Mutating a nanobody against a NifU domain protein

The target is the NIF system FeS cluster assembly NifU N-terminal domain-containing protein from Katanobacteria.

Target sequence: MTDTLYKDEFLFHYKNQHNNKSLKIKSHVGKDVNSSCGDEISIELEVKDGIIKDVGYSSSGCIISTGAISILSDFIIGKNLDFVDKLNEDEYIKLLGIDLTFARRKCALVGFTALKNSLNKNEKK

Starting nanobody: EVQLQASGGGLVQAGGSLRLSCAASRSSSSPRYDGWYRQAPGKQRELVASILIDGNLIYPDSVKGRFAISRDNAENTVYLQMNSLKPEDTAVYYCNTILPLLRDFWGQGTQVTVSS

The structures and binding effects described here, however plausible, are computed rather than measured.

Q: What does Leu52→Phe, in the binder's CDR2, do to the starting design?

A: The predicted effect is positive, and this mutant becomes the running best. Both side chains lie against target Glu91. The ring may offer a broader packing surface, but the contacts alone do not explain the gain.

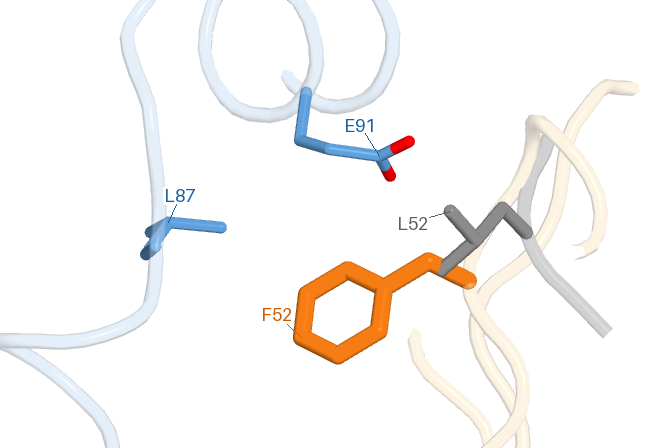
Leu52→Phe, with the old side chain in gray, the new one in orange, and target Leu87 and Glu91 in blue. Throughout, dashed lines are the polar contacts of just the one model drawn; the discussion ignores those that don't recur across predictions.

Q: What about Asp104→Glu in the binder's CDR3?

A: It has a positive predicted effect and is carried forward. The longer acid keeps the salt bridge to target Lys79 but leaves target Phe75. Binder Arg32 gains packing against target Lys94 and Leu95 and a hydrogen bond to the Lys94 backbone, while binder Tyr33 and Ile53 lose target Phe83 and Glu91, respectively. The extra reach may let the binder settle differently without breaking the charge pair.

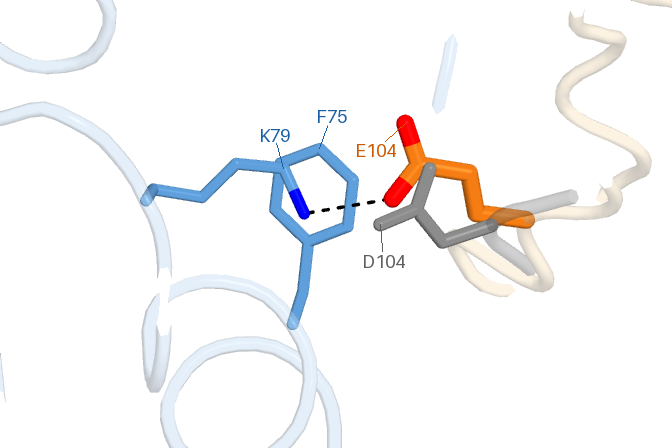
Asp104→Glu beside target Phe75 and Lys79.

Q: How does the binder fare with Leu102→Trp in CDR3?

A: The predicted effect is strongly negative, so leucine stays. It nestles among target Ile71, Leu72, Phe75, Tyr92, Leu95 and Leu96, a hydrophobic pocket formed by helices. The mutant cannot be placed reliably on the target, perhaps because tryptophan's double ring is too bulky.

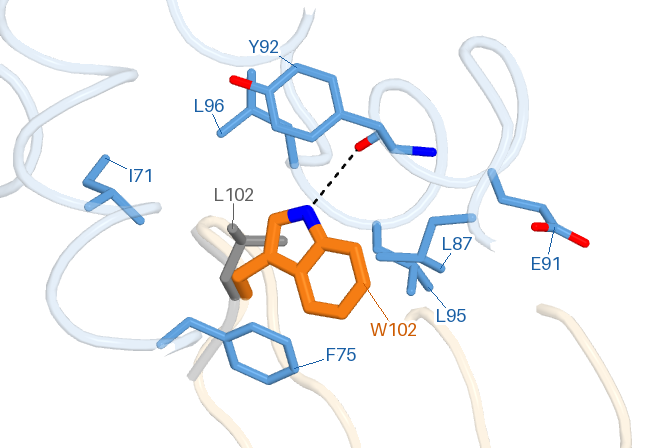
Leu102→Trp amid target Ile71, Phe75, Leu87, Glu91, Tyr92, Leu95 and Leu96.

Q: What if the binder takes Tyr33→Arg in CDR1 together with Leu102→Val?

A: The pair is strongly negative in prediction and is dropped. Tyr33 had rested on target Leu95 and Leu102 had occupied the pocket, but the mutant has no dependable bound arrangement. Arginine may be unwelcome on a nonpolar surface, or valine may be too short; their effects cannot be separated.

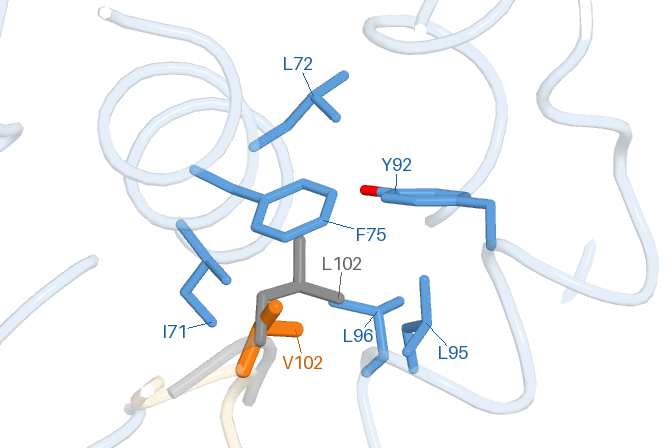
Leu102→Val amid target Ile71, Leu72, Phe75, Tyr92, Leu95 and Leu96.

Q: What comes of Ser28→Thr in the binder's CDR1?

A: The predicted effect is negative, and serine remains. Neither residue touches the target consistently. Binder Arg32 loses its hold on target Lys94 and Leu95, although binder Leu101 meets target Tyr6 and binder Leu102 gains a backbone hydrogen bond to target Leu95. The cost is probably indirect, through the shape of the loop.

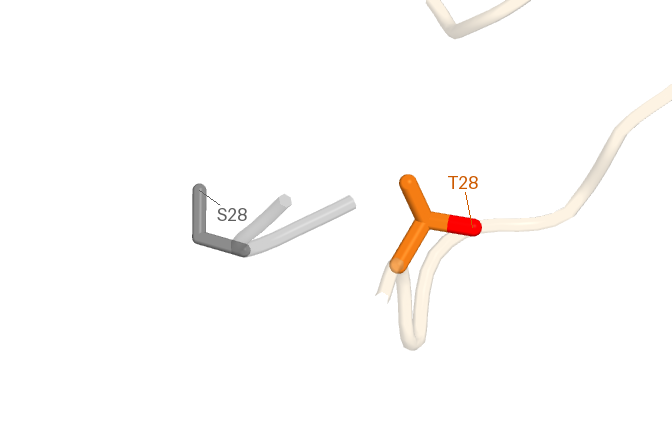
Ser28→Thr, with the old binder overlaid on the new pose and no target residue near enough to draw.

Q: How do the binder mutations Tyr33→Val and Leu102→Phe do together?

A: Their predicted effect is positive, and both join the running best. Val33 keeps tyrosine's contact with target Leu95 and adds target Phe83. In the target pocket, binder Phe102 trades Leu72 for Leu87 and forms a backbone hydrogen bond with Leu95.

The whole binder shifts: its Pro31, framework Leu47 and Ser50 meet target Lys94, Asn80 and Phe83, respectively, while its Arg32 lets go. A flat nonpolar ring plausibly suits the pocket, and a smaller residue at 33 may allow a closer approach, but neither mutation can be credited alone.

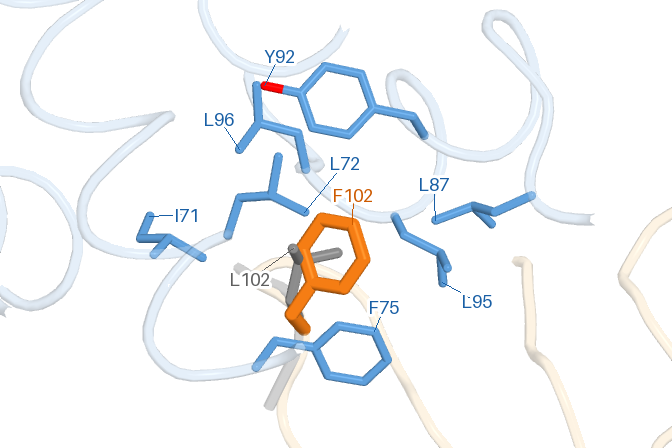
Leu102→Phe amid target Ile71, Leu72, Phe75, Leu87, Tyr92, Leu95 and Leu96.

Q: What happens with Phe52→Glu in the binder's CDR2?

A: A large negative effect is predicted, so phenylalanine is kept. In the running best, its ring lies against target Phe83, Lys86, Leu87 and Glu91. Glutamate gives up that packing and brings a negative charge near Glu91, probably adding repulsion to the loss of a hydrophobic contact.

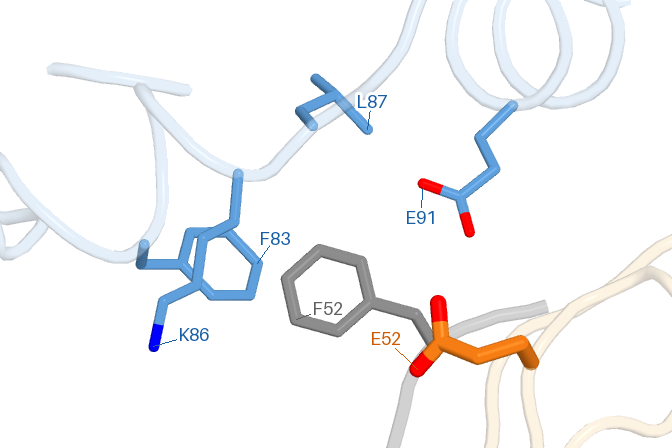
Phe52→Glu beside target Phe83, Lys86, Leu87 and Glu91.

Q: And Val33→Pro in the binder's CDR1?

A: The predicted effect is strongly negative, and valine stays. Valine touches target Phe83 and Leu95, whereas proline makes no lasting contact. Binder Pro31 and Leu47 also lose their partners, and binder Asp54 loses its backbone hydrogen bond to target Glu91. Proline restricts the backbone and lacks an amide hydrogen, so it may distort this part of the binding face.

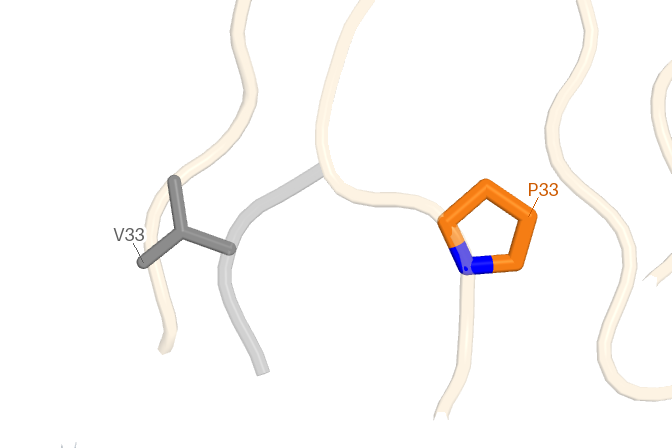
Val33→Pro, with the old binder overlaid on the new pose and no target residue near enough to draw.

Q: What does Phe102→Trp do in the binder's CDR3?

A: This mutant is set aside, with a strongly negative predicted effect. Tryptophan touches the same pocket residues as phenylalanine and keeps the backbone bond to target Leu95, so those contacts do not explain the drop. Farther away, binder Asn56 loses target Lys86, and binder Ile58 moves from target Asp82 to Lys86. Crowding in the pocket would fit both tryptophan mutants.

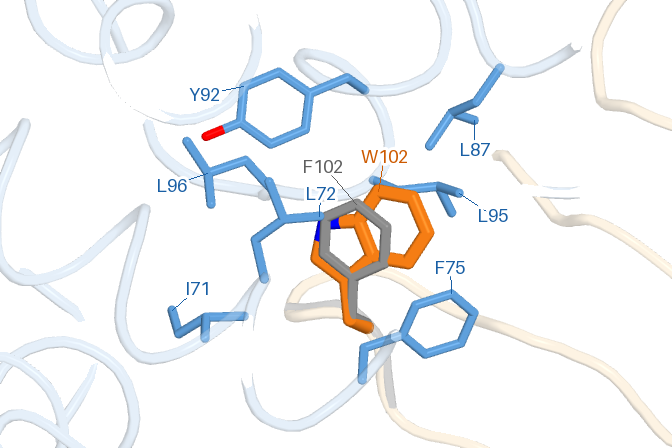
Phe102→Trp amid target Ile71, Leu72, Phe75, Leu87, Tyr92, Leu95 and Leu96.

Q: How does Ile58→Asn, in the binder's CDR2, compare with the running best?

A: The predicted effect is about neutral, and the mutation is not kept. Isoleucine leans on target Asp82 and Phe83, while asparagine meets target Lys86, which binder Asn56 releases. This position does not appear to depend on a hydrophobic side chain.

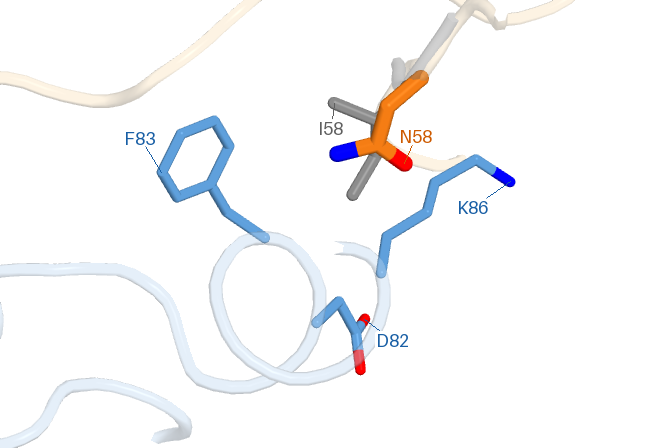
Ile58→Asn beside target Asp82, Phe83 and Lys86.

Q: What follows from Asp54→Gln in the same binder loop?

A: Essentially no change is predicted, so aspartate remains. It forms a backbone hydrogen bond to target Glu91, though their like charges sit close together. Glutamine removes that charge pairing, keeps the bond, packs against Glu91 and hydrogen-bonds to target Asp90, while binder Asn56 loses target Lys86. The more attractive local chemistry brings no net gain.

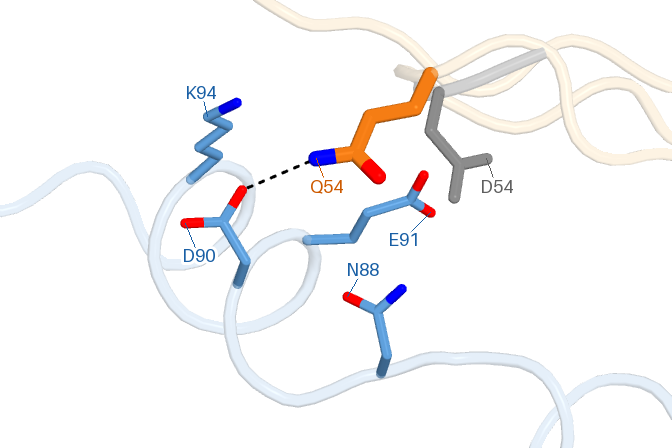
Asp54→Gln beside target Asn88, Asp90, Glu91 and Lys94.

Q: And if the binder mutation is Asp54→Trp?

A: The predicted effect is again roughly neutral, leaving the running best unchanged. Tryptophan spreads over target Asp90, Glu91 and Lys94 but forgoes the backbone bond. Binder Val33, Leu47 and Ile53 lose target Leu95, Asn80 and Lys94, respectively, so gains and losses may cancel.

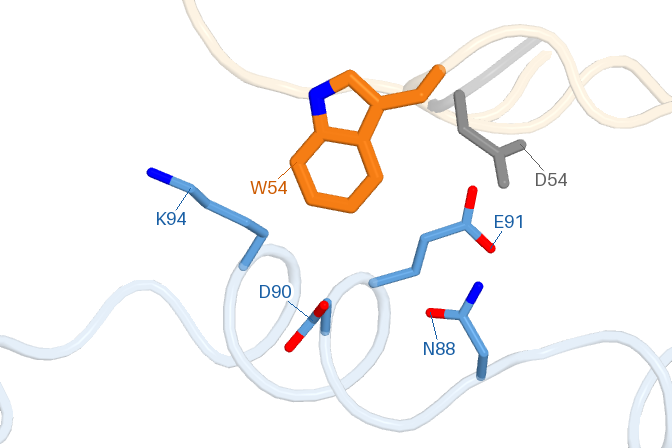
Asp54→Trp beside target Asn88, Asp90, Glu91 and Lys94.

Q: What about pairing Arg32→Val in the binder's CDR1 with Asp54→Ser?

A: Together they have a negative predicted effect, and neither is adopted. Unlike Arg32, which has no stable partner in the running best, Val32 reaches target Glu91 and Leu95. Ser54 keeps the backbone bond to Glu91 and adds a further hydrogen bond to it. However, binder Pro31, Val33 and Ser50 part from target Lys94, Leu95 and Phe83, respectively. That lost packing may outweigh the gains, and either mutation could be responsible.

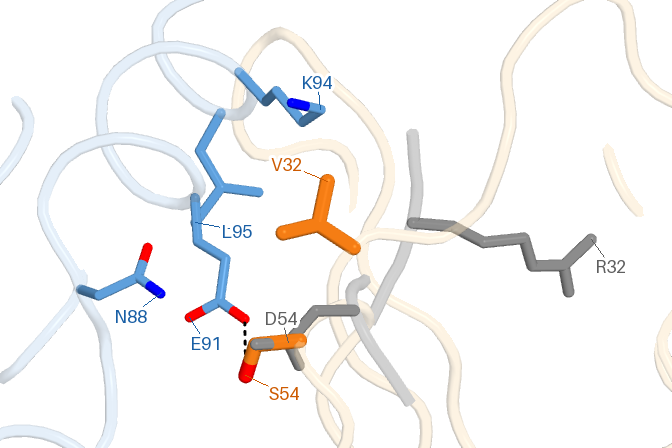
Asp54→Ser and Arg32→Val beside target Asn88, Glu91, Lys94 and Leu95.

Q: How does the binder respond to Phe102→His in CDR3?

A: The predicted effect is negative and large, so phenylalanine stays. Histidine retains target Ile71, Phe75, Tyr92 and Leu95, including the backbone bond, but loses target Leu87 and Leu96. Burying a smaller, polar ring among hydrophobic residues is probably costly, and a new salt bridge from binder Asp54 to target Lys94 does not compensate.

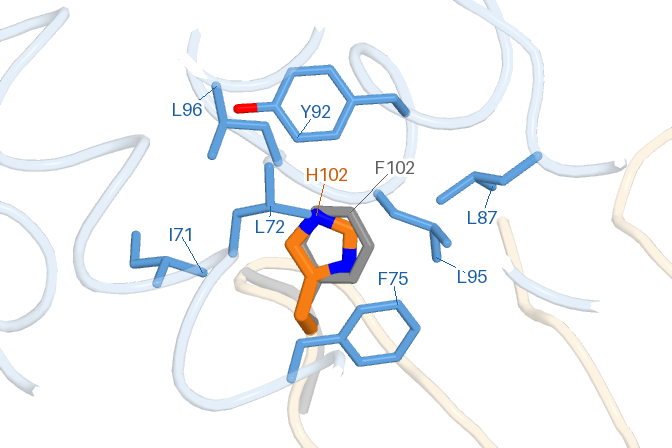
Phe102→His amid target Ile71, Leu72, Phe75, Leu87, Tyr92, Leu95 and Leu96.

Q: What is the result of Ile53→Lys in the binder's CDR2?

A: A strongly negative effect is predicted, and isoleucine is retained. It fits against target Glu91, Lys94 and Leu95 and makes a backbone hydrogen bond to Glu91. Lysine holds none of these, and neighboring binder Asp54 loses its own bond to Glu91. Despite the nearby acid, this spot seems to prefer compact nonpolar packing to a flexible, charged chain.

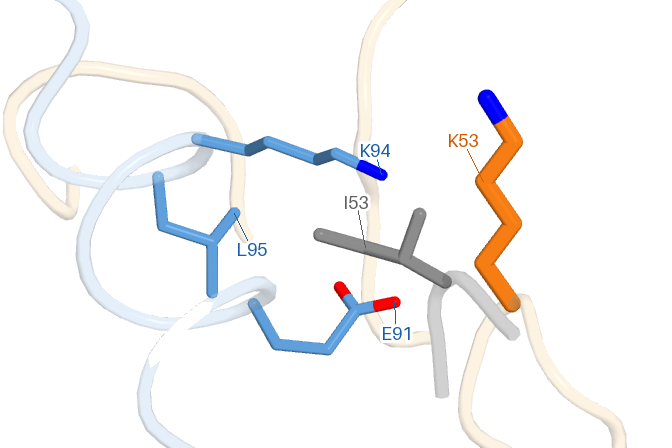
Ile53→Lys beside target Glu91, Lys94 and Leu95.

Q: Which design is best overall?

A: It carries Tyr33→Val, Leu52→Phe, Leu102→Phe and Asp104→Glu. Their combined predicted effect is strongly positive relative to the start, and the interface is modelled with confidence.

Final nanobody: EVQLQASGGGLVQAGGSLRLSCAASRSSSSPRVDGWYRQAPGKQRELVASIFIDGNLIYPDSVKGRFAISRDNAENTVYLQMNSLKPEDTAVYYCNTILPLFREFWGQGTQVTVSS

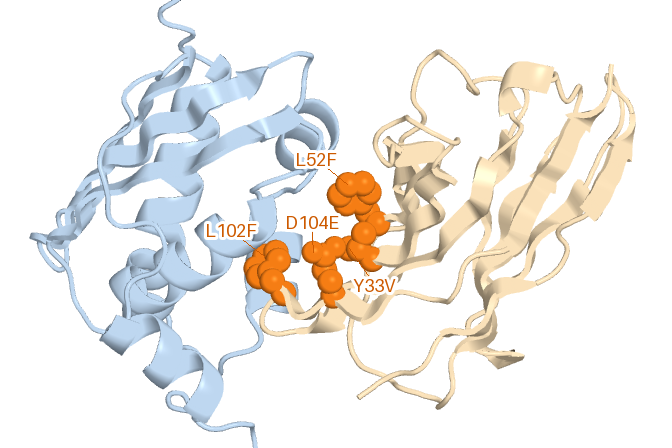
The final complex, with the target in pale blue, the binder in pale orange and the side chains that differ from the start as orange spheres.

Q: What does this target want from a binder?

A: The predictions favor a hydrophobic anchor at binder position 102, set among target Ile71, Phe75, Leu87, Tyr92, Leu95 and Leu96. Leucine is workable, and phenylalanine, alongside binder Val33, gives the best design. Backbone hydrogen bonds from binder Leu101 and Phe102 secure CDR3, with salt bridges from binder Arg103 to target Glu9 and from binder Glu104 to target Lys79. At 104, glutamate is favored over aspartate.

They also favor nonpolar packing along the target surface from Phe83 to Leu95, supplied by the binder's aromatic Phe52 and branched Ile53 and Val33. Binder positions 54 and 58 tolerate the single mutations tried, without benefit. The predictions argue against tryptophan or histidine at 102, glutamate at 52, lysine at 53, proline at 33 and threonine at 28, and against adding contacts at the expense of existing packing.